# Designing a minibinder against sigma-70 region 2

The target is sigma-70 region 2 from Eubacteriales, and the sequence shown may be a single domain of the protein. Its binding site combines helical surfaces with loop residues, and a 63-residue minibinder meets it with two helices. All structures here are computed, and designs are compared by prediction, with no affinity measured.

Target sequence: MEDILSVPQTYTEYELEEITPIINKWLLTLSKKEQALFILRYWQGESVKSIAKQWNTSSNKLSGKLFRLRNNLKQALEKEGIFL

Starting binder: MSDEDERDERLIRLIERLAEVGEENGQPKAITALIGMLVDIRGNPSPRVRRARRRAKRKLAEQ

Predicted complex (target, then binder):
Amino acid sequence: MEDILSVPQTYTEYELEEITPIINKWLLTLSKKEQALFILRYWQGESVKSIAKQWNTSSNKLSGKLFRLRNNLKQALEKEGIFL
Amino acid sequence: MSDEDERDERLIRLIERLAEVGEENGQPKAITALIGMLVDIRGNPSPRVRRARRRAKRKLAEQ
């Protein structure tokens, strides 16, 4: 009986070392505007409202873009065996 | 334990391990960003996940 060994994957050091390269490679597939949005949101910590004001657009549009980008990143991670 | 509780535990362990890596490698800003991305991808963080994120952010800020 090896069902315990087949239990869904846990986060390990190997997954940690795999996540960063996947995210960096994924970022390079984005347009420059998409990269800027993601960097402002996560590295600079700007709110969606603040970015929307800076870019003269609606918060709803940016939230939608971010949602699609996050789902796209989630899929990239899943293709590499990383499930969140 | 529920499936959601198991997913929370896995995410919390990942957040904690990332905070350790960020301290060890001297990359607190990049790792803080990574933690935020992972929590947002999962979505709707429980109080336990939110606490783990705050602890990690504090730990990384001490560097």
């Amino acid at each position: 009986m090896e069902d315990i060994l087949s239990v869904p994957q846990t986060y390990t050091e190997y997954e940690l070392e795999e996540i960063t390269p996947i995210i960096n490679k994924w970022l390079l597939t984005l347009s420059k505007k998409e990269q800027a949005l993601f960097i402002l949101r996560y590295w600079q910590g700007e709110s969606v409202k603040s970015i929307a004001k800076q870019w003269n657009t609606s918060s709803n549009k940016l939230s939608g873009k971010l949602f699609r980008l996050r789902n796209n990143l989630k899929q990239a991670l899943e293709k590499e065996g990383i499930f969140l | 334990m529920s499936d959601e509780d198991e997913r929370d535990e896995r995410l919390i362990r990942l957040i904690e391990r990332l905070a350790e890596v960020g301290e060890e490698n001297g990359q607190p800003k990049a790792i803080t960003a990574l933690i935020g991305m992972l929590v947002d991808i999962r979505g709707n963080p429980s109080p336990r996940v939110r606490r783990a994120r705050r602890r990690a952010k504090r730990k990384l800020a001490e560097q």

Each design adds substitutions to the incumbent, the best binder up to that point. Substitutions always refer to binder residues.

## Helix 2 and the surface around target Leu73 and Leu84

The first design combines V21A and I41V, and its predicted affinity is much higher. On helix 1, Ala21 only grazes target Leu16, which the valine rested against. On helix 2, Val41 keeps the isoleucine's contacts with target Leu73, Lys74 and Leu84. Binder Arg13 gains a salt bridge to target Glu13, and binder Leu38 reaches target Ile19 as binder Leu34 loses it. Smaller side chains may let the helices settle better, though neither substitution can be credited alone. This design becomes the incumbent.

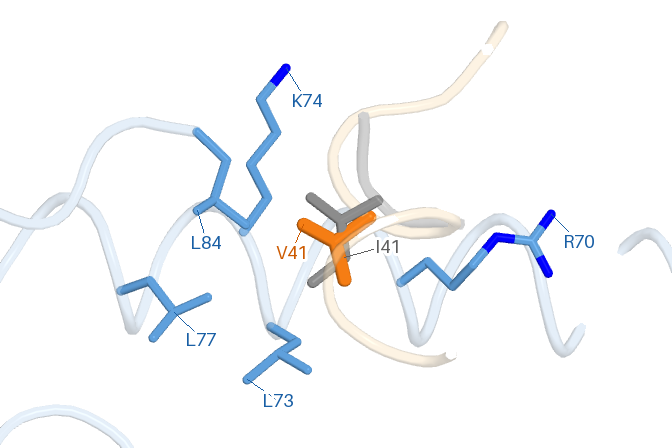
I41V near target Leu73, Lys74 and Leu84, with the old side chain in gray, the new one in orange and target residues in blue. The close-ups each come from a single predicted structure, whose polar contacts are dashed; the text goes by what most predictions agree on, which may be fewer bonds.

With L38Y and R42W, the design is expected to be a far weaker binder. In the incumbent, Leu38 lies against target Ile19 and Leu84, and Arg42 also leans on Leu84. The variant has no reliable modelled pose. Two aromatic rings may crowd this surface, but both substitutions are dropped without showing which is responsible.

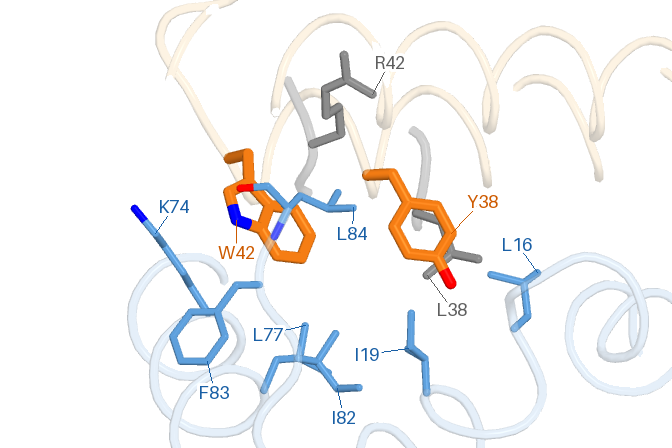
L38Y and R42W, with target residues including Ile19, Leu77 and Leu84.

G36T has a positive predicted effect. Binder Gly36 hardly reaches target Tyr42, whereas threonine sits against it. The added side chain probably fills empty space beside the ring, and G36T is carried forward.

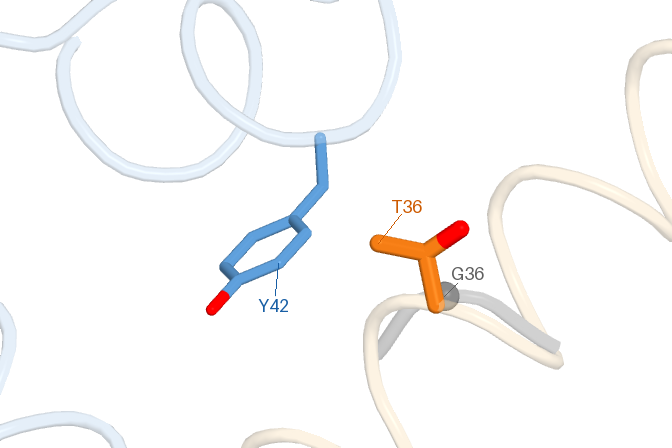
G36T beside target Tyr42.

## The helix faces toward target Ile19, Trp43 and Leu84

Pairing L14I with V41W is expected to reduce affinity sharply. Binder Leu14 normally meets target Tyr14 and Ile19, while Val41 nestles among target Leu73, Lys74 and Leu84. The variant cannot be placed with confidence and is discarded. Tryptophan may be too large for the valine's space, although L14I could contribute.

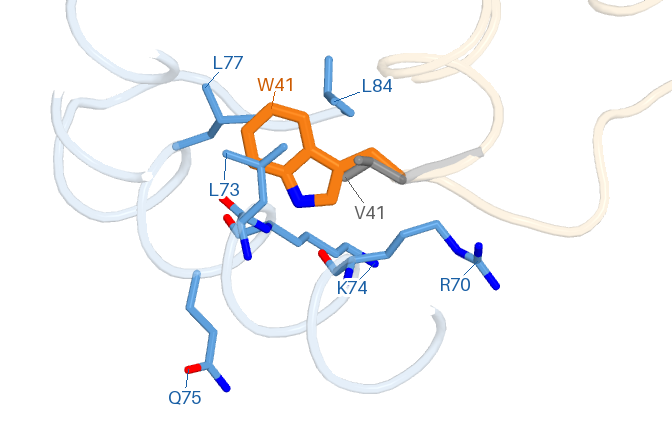
V41W laid onto the earlier design's pose, near target Leu73, Lys74 and Leu84.

Predicted affinity is also much lower for L14I with A33Y. Binder Ile14 touches target Glu15 in place of Tyr14 and Ile19. Tyr33 spreads over target Tyr42, Trp43, Gln44 and Gly45, a patch the alanine only skimmed, but binder Thr36 loses Tyr42. The new contacts may come at the expense of better ones, and the incumbent stays.

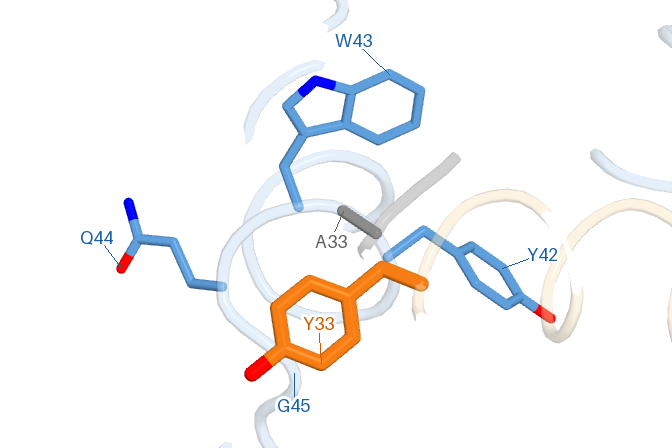
A33Y with target Tyr42, Trp43, Gln44 and Gly45.

R7V with R42Q has a strongly negative predicted effect and is not kept. Binder Arg7 hydrogen-bonds to the backbone of target Leu84, despite lying near the like charge of target Lys74. Val7 offers Leu84 only nonpolar contact, while Gln42 touches it much as Arg42 did. Losing the hydrogen bond, or positive charge near the end of the target chain, could explain the drop.

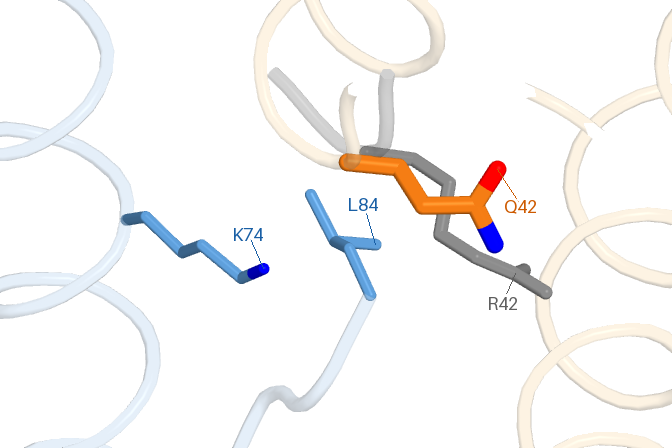
R42Q near target Lys74 and Leu84.

A30E and R42L together are expected to make a much weaker binder. Position 30 just brushes target Trp43 before and after, and Leu42 still meets target Leu84. Nearby, binder Arg10 takes over Arg7's hydrogen bond to Leu84, and binder Leu38 loses touch with that residue. These shifts do not clearly explain so large a loss. The incumbent retains Ala30 and Arg42.

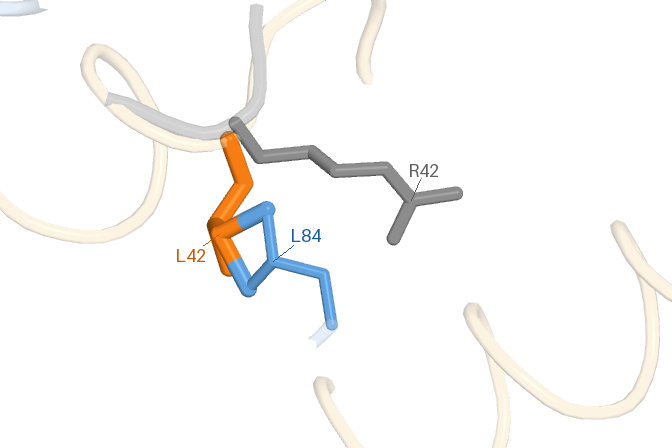
R42L beside target Leu84.

## Along helix 1

The design with L11F and E20R is expected to be a stronger binder. Binder Leu11 scarcely reaches target Leu84, but the larger phenylalanine rests against it, while binder Leu38 gives up that contact. Position 20 makes no lasting target contact as either glutamate or arginine. The ring is the more visible explanation, though the charge reversal may matter too. Both substitutions enter the incumbent.

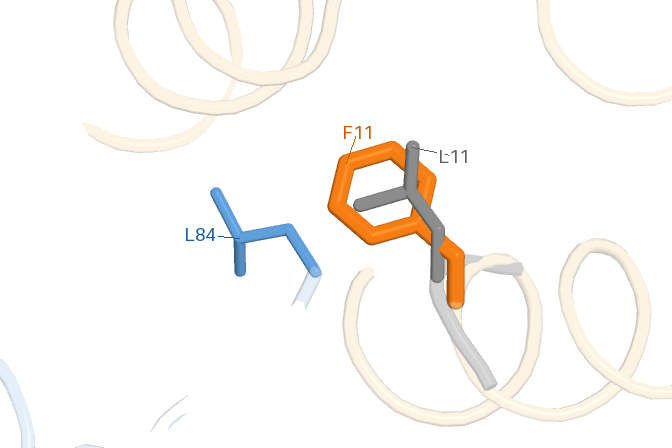
L11F beside target Leu84.

E6R with R10L leaves predicted affinity about the same. Binder position 6 stays clear of the target, and Leu10 loses the arginine's faint contact with target Glu13. Neither position seems to contribute much, and the incumbent is unchanged.

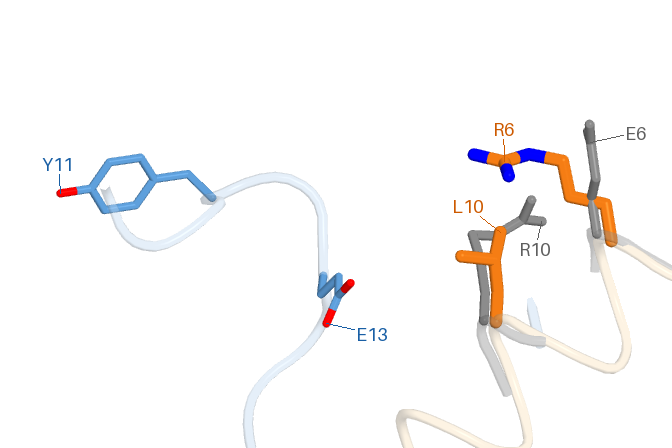
R10L and E6R, with target Tyr11 and Glu13.

## The nonpolar contacts of both helices

For L34S with V41T, the predicted effect is strongly negative. Binder Leu34 lies loosely over target Leu16, Ile19, Thr20 and Ile23, and Val41 now touches target Arg70 as well as Leu73, Lys74 and Leu84. No dependable pose emerges, and the design is dropped. Each substitution brings a hydroxyl to a largely nonpolar surface, where it may lack a partner.

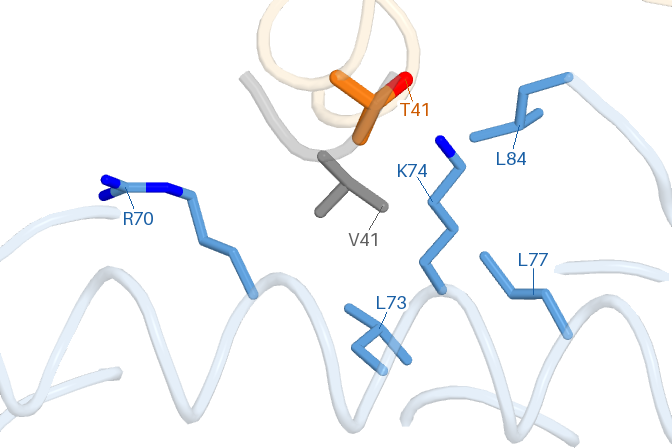
V41T laid onto the earlier design's pose, among target Arg70, Leu73, Lys74, Leu77 and Leu84.

V41E alone gives a far lower predicted affinity. Valine's snug contacts give way to an uncertain pose, even though target Arg70 and Lys74 might seem to invite an acid. The space probably presents leucines and the hydrocarbon stems of those basic residues, making a carboxylate costly to bury. Val41 stays.

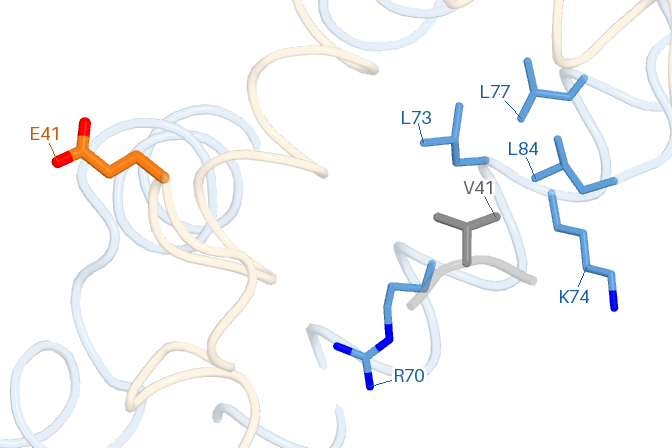
V41E laid onto the earlier design's pose, near target Arg70, Leu73, Lys74 and Leu84.

L18E is expected to reduce affinity, though less severely. Binder Glu18 still touches target Leu16, but a charged group is a poor match for leucine. Binder Leu14 also loses target Ile19, Ile31 loses target Leu16, and Met37 loses target Leu73. New contacts from binder Arg10 and Leu34 apparently do not compensate, so Leu18 remains.

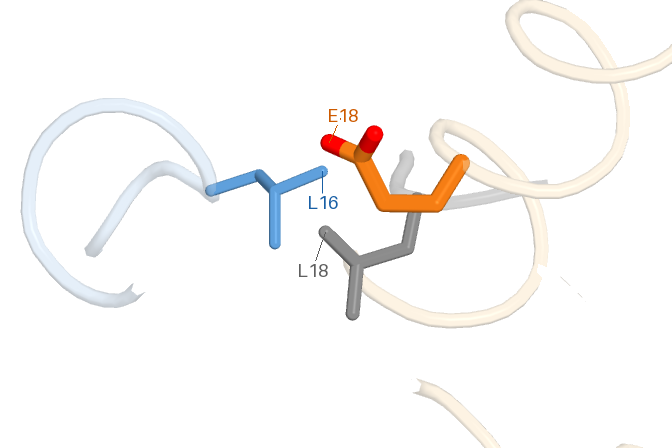
L18E beside target Leu16.

## Charged positions on helix 1 and their helix 2 counterparts

E6Y has an essentially neutral predicted effect. Neither side chain holds a contact with the target, consistent with a position outside the interface. Binder Arg17 gains a salt bridge to target Glu15 and binder Arg7 is no longer close to target Lys74, without evident benefit. The incumbent keeps Glu6.

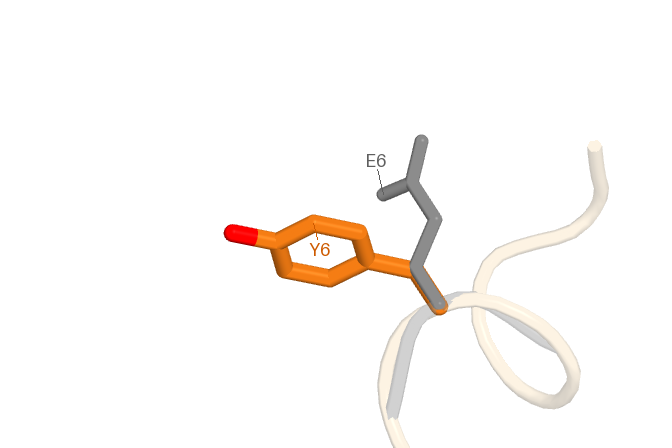
E6Y, with the old binder laid onto the new pose and no target residue close enough to draw.

Combining R17M and L34R lowers predicted affinity greatly. In the incumbent, Arg17 forms a salt bridge with target Glu13 and a hydrogen bond to the backbone of target Tyr14. Methionine can replace neither, and Arg34 would bring charge toward target Ile19 and Ile23. Either could account for the lack of a trustworthy pose, and neither is kept.

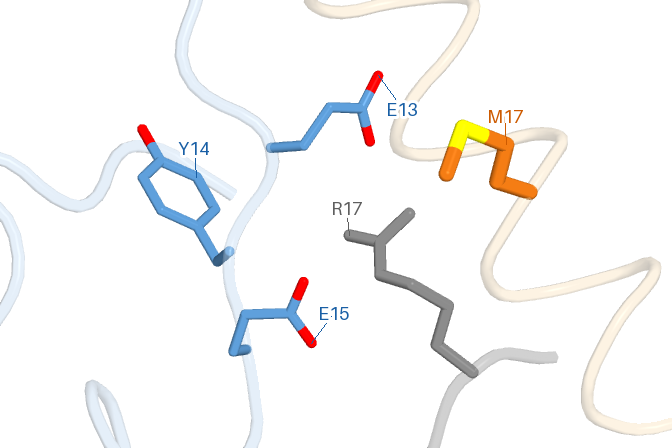
R17M laid onto the earlier design's pose, near target Glu13, Tyr14 and Glu15.

R7D with V41R is expected to be a much weaker binder. Aspartate cannot donate Arg7's side-chain hydrogen bond to target Leu84, and Arg41 would put a long, positive side chain between target Arg70 and Lys74. These are plausible reasons only, since the pose is unresolved. The incumbent stands.

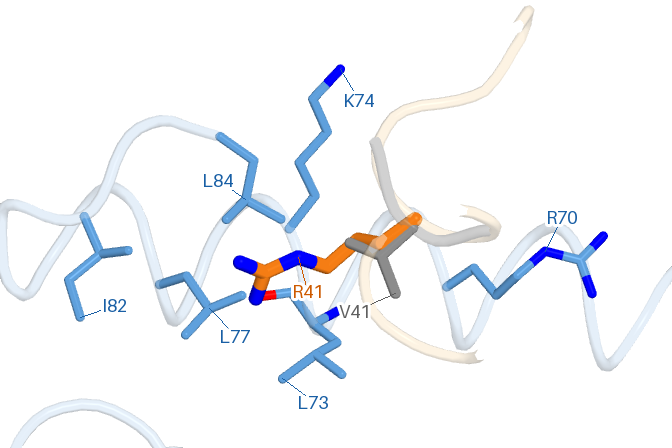
V41R laid onto the earlier design's pose, near target Arg70, Leu73, Lys74 and Leu84.

Predicted affinity is far lower with R17M and V41W. Binder Met17 trades the arginine's polar bonds for contact with target Glu15 and Leu16. Trp41 touches target Arg70, Lys74 and Leu84 but misses Leu73. The binder shifts, gaining contacts around target Trp43 while its Leu14 and Leu18 lose target Tyr14 and Leu16, respectively. A bulky ring and a missing polar anchor could both contribute, and the design is set aside.

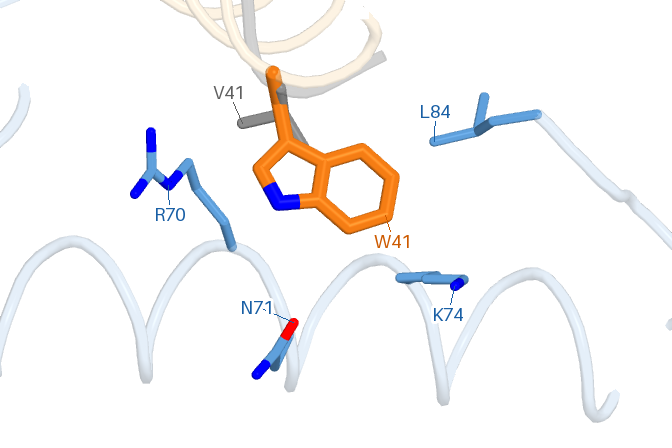
V41W near target Arg70, Asn71, Lys74 and Leu84, with the old binder laid onto the new pose.

## The assembled interface

The best design carries L11F, E20R, V21A, G36T and I41V. Its interface is modelled with confidence, and its predicted affinity is much higher than that of the starting binder.

Final binder: MSDEDERDERFIRLIERLARAGEENGQPKAITALITMLVDVRGNPSPRVRRARRRAKRKLAEQ

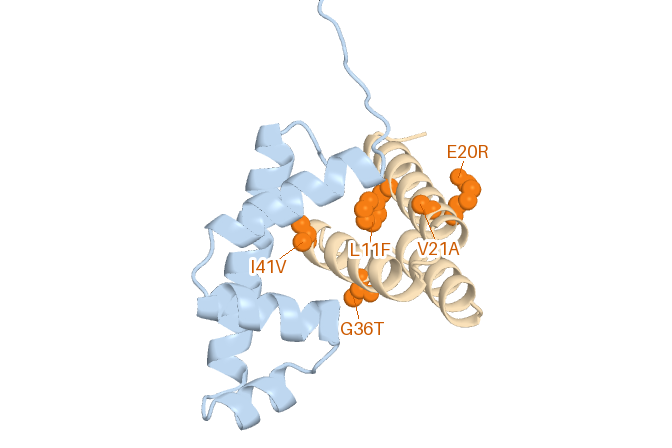
The whole final complex, with the target in pale blue, the binder in pale orange and side chains that differ from the start as orange spheres.

On helix 2, the predictions favor a compact nonpolar side chain at position 41, with valine fitting against target Leu73, Lys74 and Leu84. Threonine at position 36 adds contact with target Tyr42. Binder Met37, spanning the target's aromatic patch, and Asp40, hydrogen-bonded to Tyr42, also carry the modelled interface, although neither is varied.

On helix 1, they favor leucine at position 18 against target Leu16. Evidence from paired substitutions also supports Leu14 against target Tyr14 and Ile19, Phe11 against target Leu84, and a small Ala21. It likewise supports keeping Arg17 by target Glu13, and both Arg7 and helix 2's Arg42 by the backbone of target Leu84. Positions 6 and 10 appear tolerant.

The predictions argue most directly against glutamate at positions 18 and 41. Less certainly, they disfavor tryptophan, threonine or arginine at 41, polar residues at 34, and tyrosine at 33 or 38.